The starting design is an 84-residue minibinder that sits against the β-strands of a YolD-like protein from Shimazuella. The target sequence may represent just one domain of that protein.

Target sequence: MYRSLLETSQALPIPAVPYITMENDIMYKLEHAFSIEKPLLILYQSPFGHHQFSGYITEIATHDQWICMENGMLTKRIGIEDILLVVEWK

Starting design: RIKVKPVAQLEENILLVALFKKGGFSLLALDPNEPEGPARIAEIVKTTYDPKKDIVTLEIIVTDKNGNKKKYKVSIPYDDLLLQ

Structure prediction before any mutation:
């Protein structure tokens, strides 16, 4: 048996990930994480394709339909209509 | 429109998600250690279907921002790869 150029890693089935919802309940997750100051991973649509942002919500503008997020490097405003998935850290 | 569904966990904190479009789906790997930027594309290099268990096994390659490639093998119920 000889070395491969690519390392193979194992993966787990999804049912073991407790924070993934099968329903598109984005606003609930945003408001919940904002209220308890939990970090999020956001998958969103940008003009340059599908992007992710990992950080904390600093503001939710429900009337204008955007959120502001920050991490140690960046601050970004993301339109709620552009959010495809919200994942709670841990 | 575009529907997104988590379909596997590649590592303790790396999530594989399916992005459903007309005519099929594509795979993205979400890594919280990349705080901002394009979601990684997961390239399918092999697909195997077990009709008795109704499970699809995918071998995928994920390339990080530095060009490093890592290969994963995941088994996903077929119904989780359907747009619902």
């Amino acid at each position: 048996m000889y070395r491969s150029l690519l390392e193979t890693s194992q993966a787990l089935p999804i049912p073991a990930v407790p924070y993934i919802t099968m329903e598109n309940d984005i606003m609930y997750k945003l408001e919940h994480a904002f209220s308890i100051e939990k970090p999020l991973l956001i998958l969103y649509q940008s003009p340059f394709g599908h992007h992710q942002f990992s950080g904390y919500i600093t503001e939710i503008a429900t009337h204008d339909q955007w959120i502001c997020m920050e991490n140690g490097m960046l601050t970004k405003r993301i339109g709620i209509e552009d959010i495809l998935l919200v994942v709670e850290w841990k | 429109r575009i529907k997104v569904k988590p379909v596997a966990q590649l590592e303790e904190n790396i999530l594989l998600v399916a992005l459903f479009k007309k005519g099929g789906f594509s795979l993205l790997a979400l890594d919280p250690n990349e705080p901002e930027g394009p979601a990684r594309i997961a390239e399918i290099v092999k697909t195997t279907y077990d009709p008795k268990k109704d499970i699809v096994t995918l071998e995928i390659i994920v390339t990080d921002k530095n060009g490093n490639k890592k290969k994963y093998k995941v088994s996903i119920p077929y119904d989780d790869l359907l747009l619902q």

The binder holds on in two ways. Hydrophobic side chains from its first three strands cover a patch of the target: binder V4, P6 and V17 meet target L85, with V4 also reaching L84, and binder L15 meets target V87. Binder L19, L28 and L30 lie over target H50, L43 and L41. Next to this patch, binder residues 31 to 39 run along the target's H50 to S54 strand and make backbone hydrogen bonds with it. Within that stretch, binder E36 reaches across to target Y44, F53, L74 and K76.

Every structure and effect described here is a computed prediction, assessed at the binding interface, and none is measured. Each step edits the binder and is compared with the current lead, the best design so far.

We begin with two loop edits, P32K and P35Q. Both prolines hydrogen-bond to target S54 through the backbone. Binder P32 also rests on target W89, and the backbone of P35 bonds to target N71. The pair is predicted to be beneficial, and this design becomes the current lead. The pose shifts, K32 keeps the contacts of P32, and Q35 adds packing on N71 and a hydrogen bond to its backbone. Those additions may help, as may a loop freed from two rigid rings, but neither edit can be credited separately.

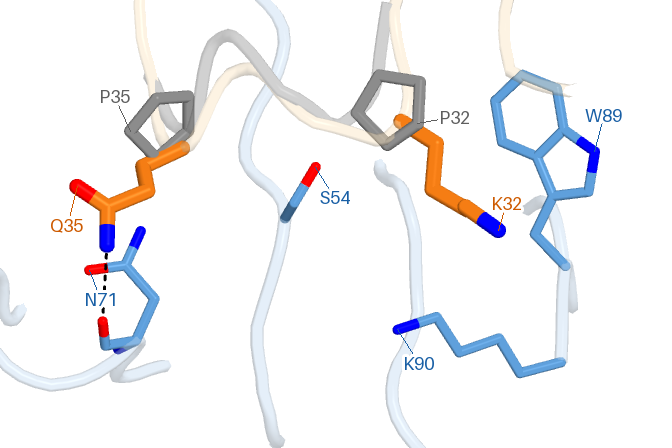
P32K and P35Q near target S54, N71 and W89, with the old binder laid onto the new pose, old side chains in gray, new ones in orange and target residues in blue. Dashes in these pictures mark polar contacts in a single prediction; the text counts only contacts that most of the models share.

Next comes G23W, at a loop glycine that only grazes target A11, L12 and I14. The edit is computed to be strongly unfavorable, and the variant has no reliable placement on the target. Glycine permits backbone angles that other residues resist, so tryptophan may distort the loop or simply lack room.

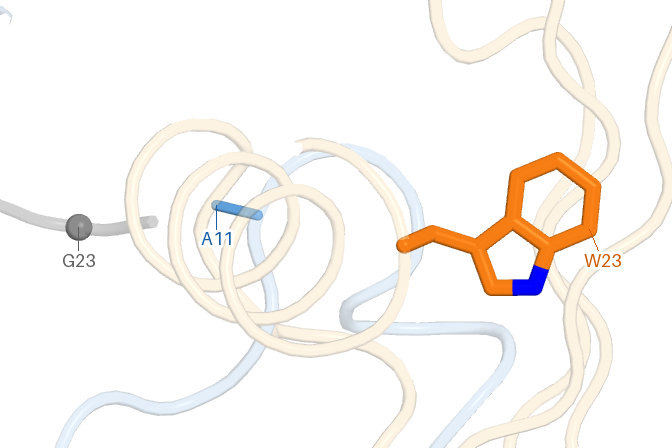
G23W near target A11, with the variant laid onto the earlier design's pose.

V56L lengthens a side chain in the binder's sixth strand that makes no lasting contact with the target. The prediction is neutral, and the edit is not kept. In a shifted pose, the leucine reaches target L12. A new hydrophobic contact away from the main patch apparently need not improve the whole interface.

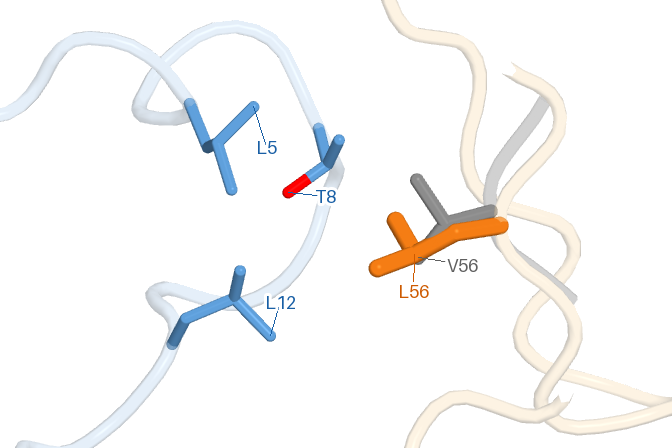
V56L with target L5, T8 and L12.

The following step combines I14K and Q35G. Binder I14, in the second strand, brushes target W89, while Q35 bonds to target S54 and N71. Together the edits are predicted to be highly deleterious. No dependable pose emerges, so there are no new contacts to read. A charge in place of isoleucine could disturb the binder's sheet, and glycine could loosen the loop; this step cannot separate the two.

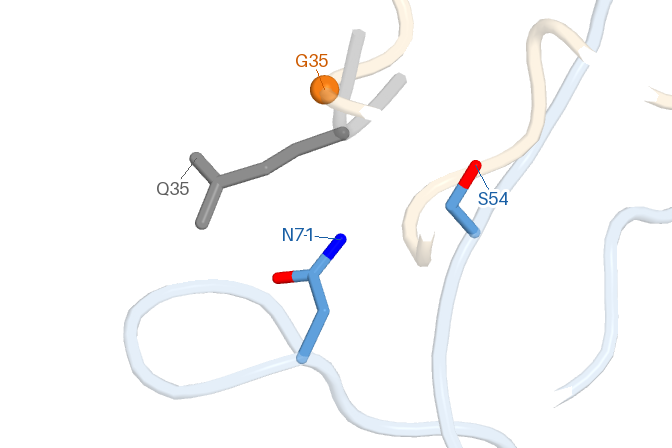
Q35G near target S54 and N71, with the variant laid onto the earlier design's pose.

In the first strand, K3M replaces a lysine that lightly touches target I20. This is predicted to be neutral, leaving the current lead in place. The pose moves and the methionine settles against target M22, but this peripheral packing seems to add little.

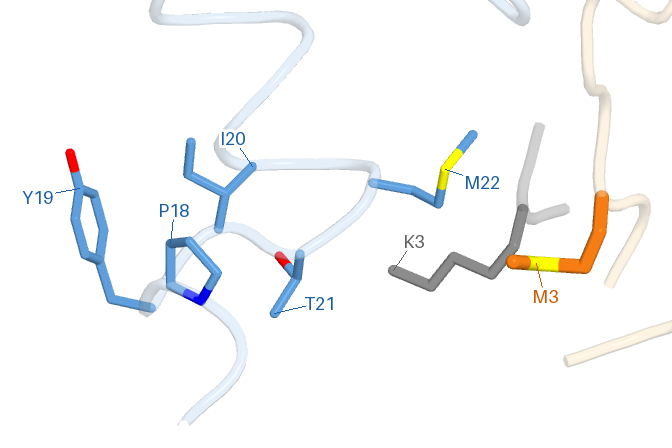
K3M beside the target stretch from P18 to M22.

G37T puts a side chain into the fourth strand, where the glycine pairs backbone to backbone with target Q52. The computed effect is unfavorable. Threonine keeps that hydrogen bond and even packs on Q52, yet the pose shifts. A plausible reading is that a branched side chain crowds a place where the two backbones need to lie close.

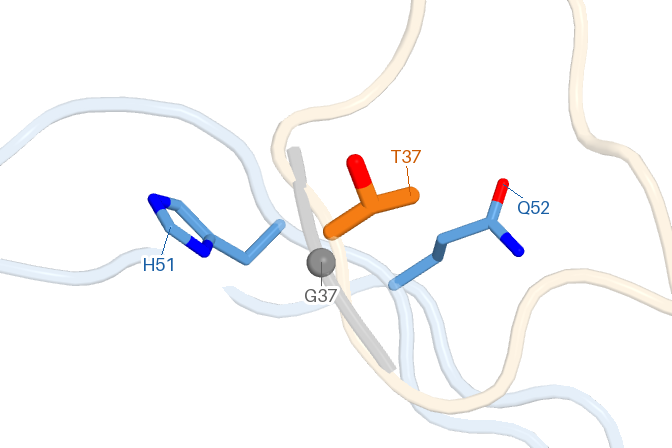
G37T with target H51 and Q52.

Now consider E36Q. In the current lead, binder E36 hydrogen-bonds to target Y44 and H51 and lies against F53 and K76. Exchanging the acid for its amide is predicted to be neutral, so E36 stays. The pose adjusts, and the glutamine packs on target F53 and L74 without either hydrogen bond. The charge thus appears dispensable here, at least when the replacement is polar and similar in shape.

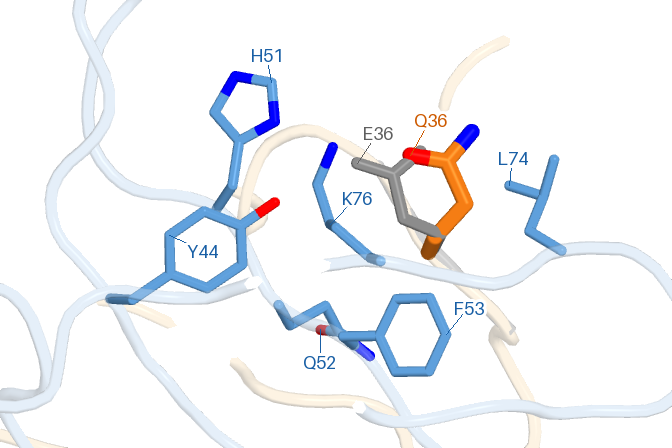
E36Q among target Y44, H51, F53, L74 and K76.

E12A and L83T alter two binder loops at once. E12 just skims target W89, and L83 packs on target P18. The combination is computed to be very unfavorable, with no trustworthy pose for the complex. The old contacts look too modest to explain such a loss, and we cannot tell which edit is responsible.

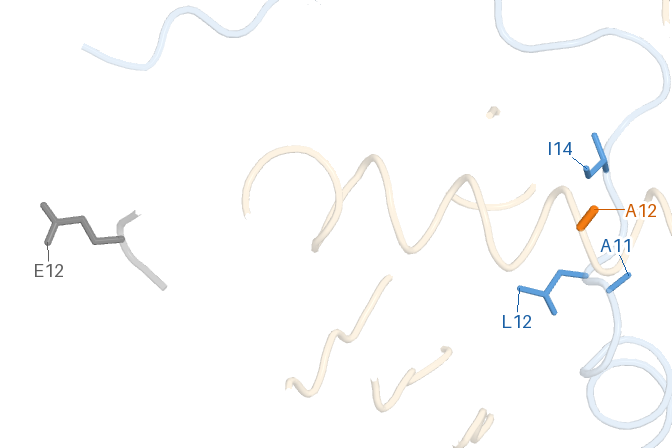
E12A with target A11, L12 and I14, the variant laid onto the earlier design's pose.

E36L returns to the glutamate that bonds to target Y44 and H51 and rests on F53 and K76. Leucine here is predicted to be deleterious. In a shifted pose it packs on target F53 and L74, just as glutamine does. Both variants lose the hydrogen bonds, so that loss alone cannot explain the difference. More likely, a wholly nonpolar, branched side chain is a poor match for a site lined partly by polar groups.

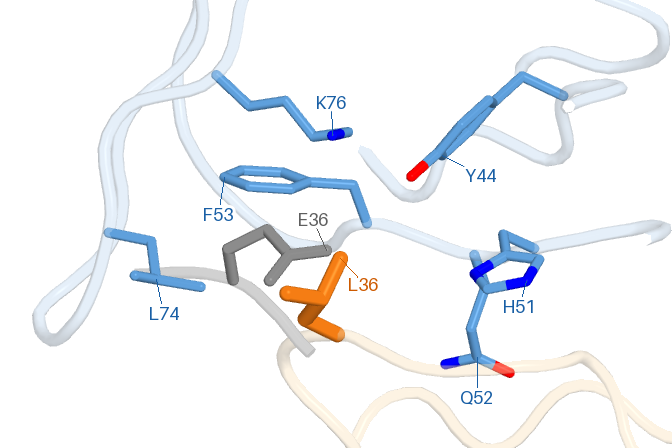
E36L among target Y44, H51, F53, L74 and K76.

K3G and L83W come together, shrinking the lysine that grazes target I20 and enlarging the leucine on target P18. Their joint effect is predicted to be neutral, and neither is carried forward. The pose shifts, and neither new residue holds a steady contact. Unless the edits offset each other, both original contacts seem expendable.

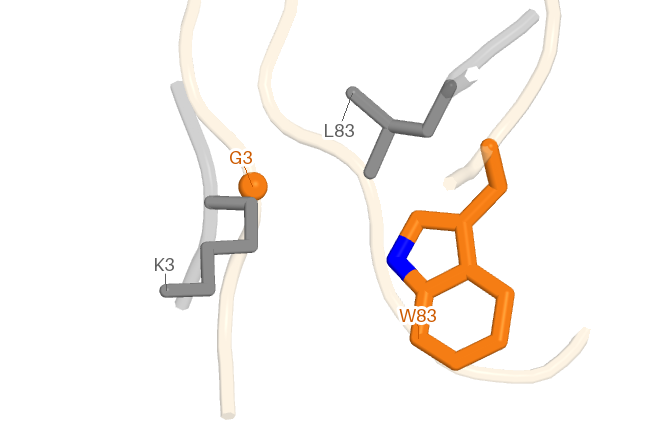
K3G and L83W, with the old binder laid onto the new pose and no target residue close enough to draw.

Y49V trims a tyrosine in the fifth strand that makes only glancing contact with target L5. The calculation finds essentially no change, and the current lead stands. Valine has no stable partner on the target, although the shifted pose brings a backbone hydrogen bond between binder Q9 and target L12. The tyrosine ring probably contributes little to the interface.

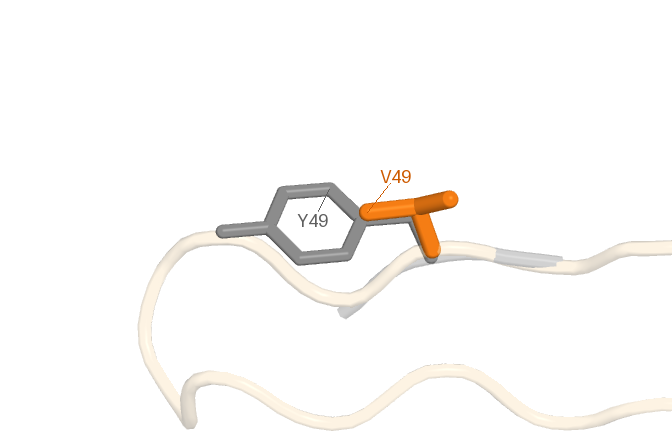
Y49V, with the old binder laid onto the new pose and no target residue near enough to show.

Q35G now appears by itself. It removes the side chain that packs on target N71 and bonds to its backbone, from a residue that also pairs with target S54. The edit is predicted to be beneficial, and the variant becomes the current lead. G35 keeps the S54 pairing, gives up N71 and gains a backbone hydrogen bond to target Q52. As the pose shifts, binder E34 loses a backbone bond to S54. Glycine's flexibility may let the loop fit the target strand more comfortably. The result also casts suspicion on I14K in the earlier pairing.

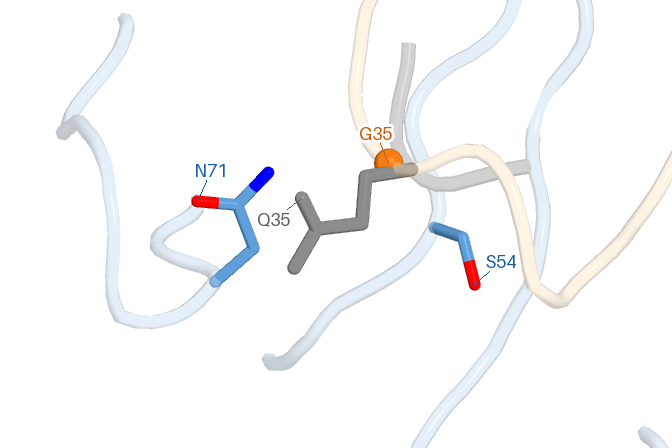
Q35G with target S54 and N71.

N13Y places an aromatic ring at a loop asparagine that scarcely reaches target W89. It is computed to be strongly unfavorable. The tyrosine finds no steady contact, and the binder sits differently: V4 and V17 leave target L85, and L15 leaves target V87. New packing of binder I2 on target H50, L16 on L85 and L30 on Q52 evidently does not compensate. The asparagine may help shape the loop that positions the first two strands.

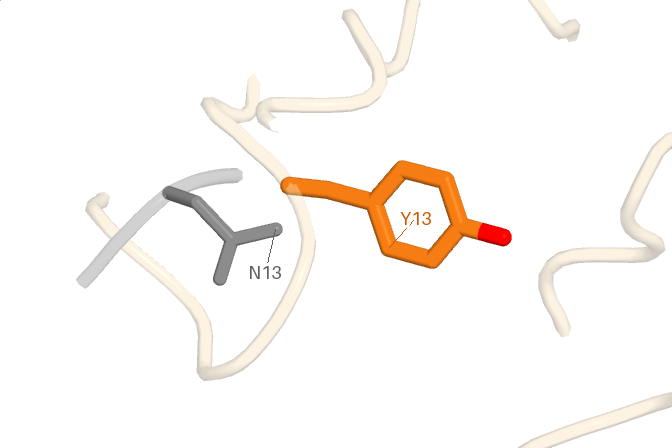
N13Y, with the old binder laid onto the new pose and no target residue within drawing range.

K32I and G35R both change the loop along the target strand. Binder K32 bonds through its backbone to target S54 and rests on W89, while G35 bonds to target Q52 and S54. A large deleterious effect is predicted. In the shifted pose, I32 adds packing on target L41. R35 bonds to target N71 and packs on N71 and M73, but the bond from this position to Q52 is gone. Losing the glycine may be part of the cost, though isoleucine could also be responsible. A richer set of contacts does not guarantee a better design.

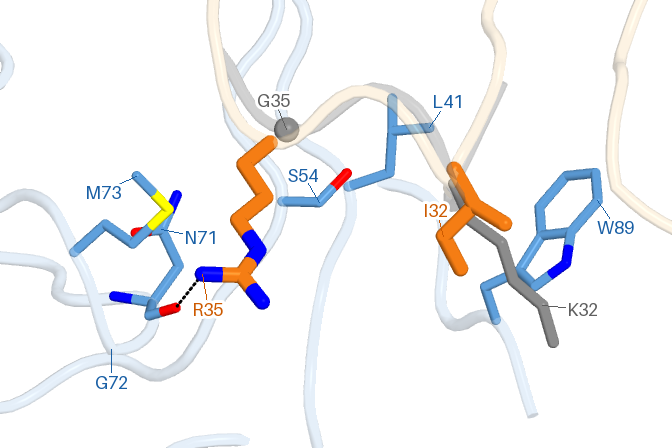
K32I and G35R with target L41, S54, N71, M73 and W89.

S75D introduces a negative charge in the seventh strand, at a serine with no regular partner on the target. This edit is predicted to be neutral and is left behind. Despite a shift in pose, the aspartate has no partner either, as expected for a position outside the interface.

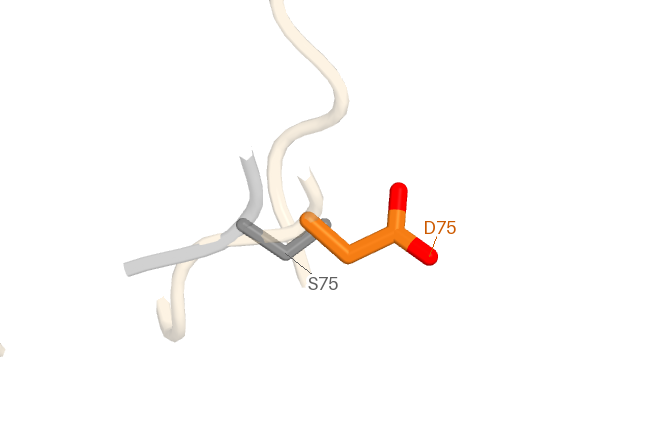
S75D, with no target residue close enough to draw.

With E36Y we revisit the glutamate, which in the current lead bonds to target Y44 and H51, packs on F53 and L74, and forms a salt bridge with K76. The change is computed to be unfavorable. Tyrosine packs on H51, F53, L74 and K76 but makes none of those polar interactions. Nearby, binder G35 trades its bond to target Q52 for one to N71, and binder A39 gains packing on target H50. Taken with glutamine and leucine, this suggests that the site prefers a slender polar side chain to a largely hydrophobic one.

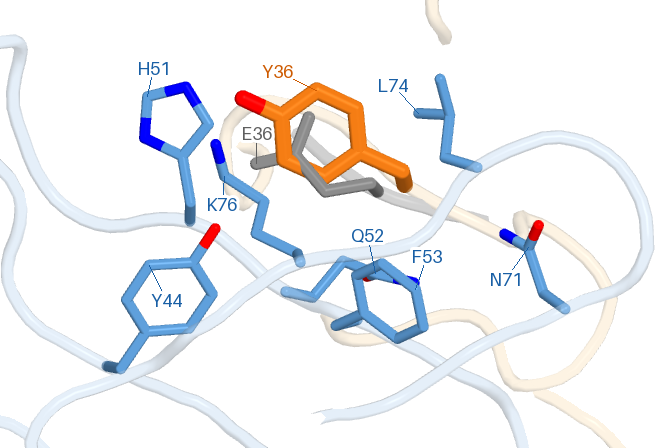
E36Y among target Y44, H51, F53, L74 and K76.

I14K is next paired with T48V. Binder I14 has only slight contact with target W89, and T48, in the fifth strand, has no steady contact. The pair is predicted to be severely deleterious, and the binder cannot be placed with confidence. Both designs containing I14K behave this way, which suggests that the isoleucine supports the binder's own structure. That remains an inference, because I14K is never tested alone.

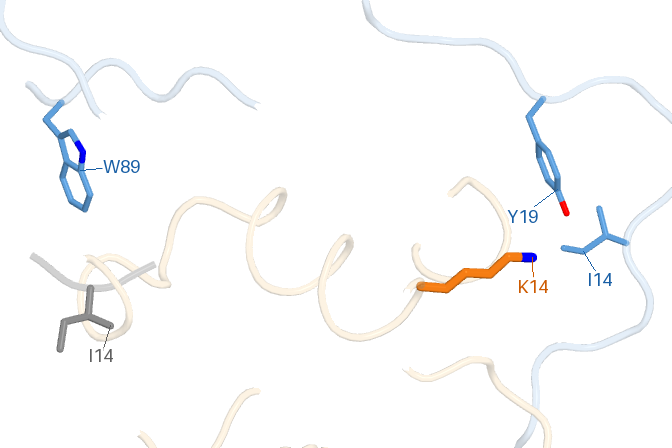
I14K with target I14, Y19 and W89, the variant laid onto the earlier design's pose.

R1K and G35P combine a conservative swap at the binder's N-terminus, which has no settled contact, with a return to proline at the glycine that bonds to target Q52 and S54. The outcome is computed to be unfavorable. K1 remains free of the target. In a shifted pose, P35 keeps S54, bonds to target N71 and packs on M73 but loses Q52, while binder E34 regains its bond to S54. A stiffer loop is the likelier cause, although the two edits are not separated.

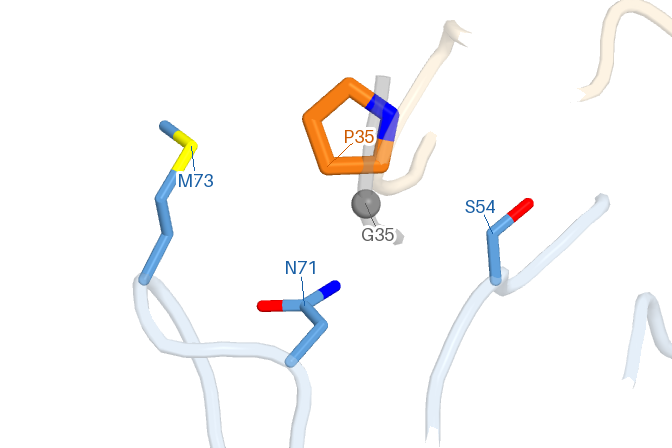
G35P with target S54, N71 and M73.

The best design overall is the one reached with Q35G alone. It differs from the start by P32K and P35G, is predicted to be far more favorable, and has a confidently modelled interface.

Final design: RIKVKPVAQLEENILLVALFKKGGFSLLALDKNEGEGPARIAEIVKTTYDPKKDIVTLEIIVTDKNGNKKKYKVSIPYDDLLLQ

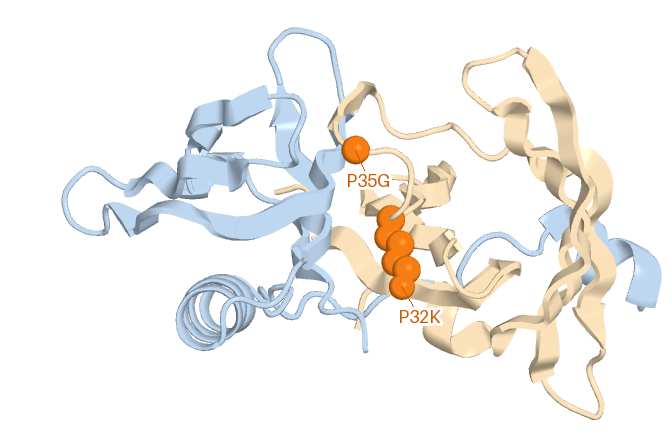
The whole final complex, with the target in pale blue, the binder in pale orange and the side chains that differ from the start as orange spheres.

For this target, the predictions favor a binder that follows the H50 to S54 strand with backbone hydrogen bonds while covering L41, L43, L84, L85 and V87 with aliphatic side chains. Here binder V4, P6, L15, V17, L19, L28 and L30 supply the hydrophobic face, a role read from the models since none of them is edited. Along the strand, glycine is favored at binder positions 35 and 37, both bonding to target Q52. Lysine at 32, against target W89, is carried forward but never assessed alone. Position 36 suits a polar side chain, with glutamate engaging target Y44, H51 and K76 and glutamine doing about as well.

The predictions argue against leucine or tyrosine at binder position 36, threonine at 37, and large aromatic rings in place of N13 or G23. Lysine at 14 is also best avoided, though that evidence comes from paired edits. Extra packing at the margins, on target L12 or M22, brings no computed gain, so the priority is to preserve the strand pairing and the hydrophobic patch beside it.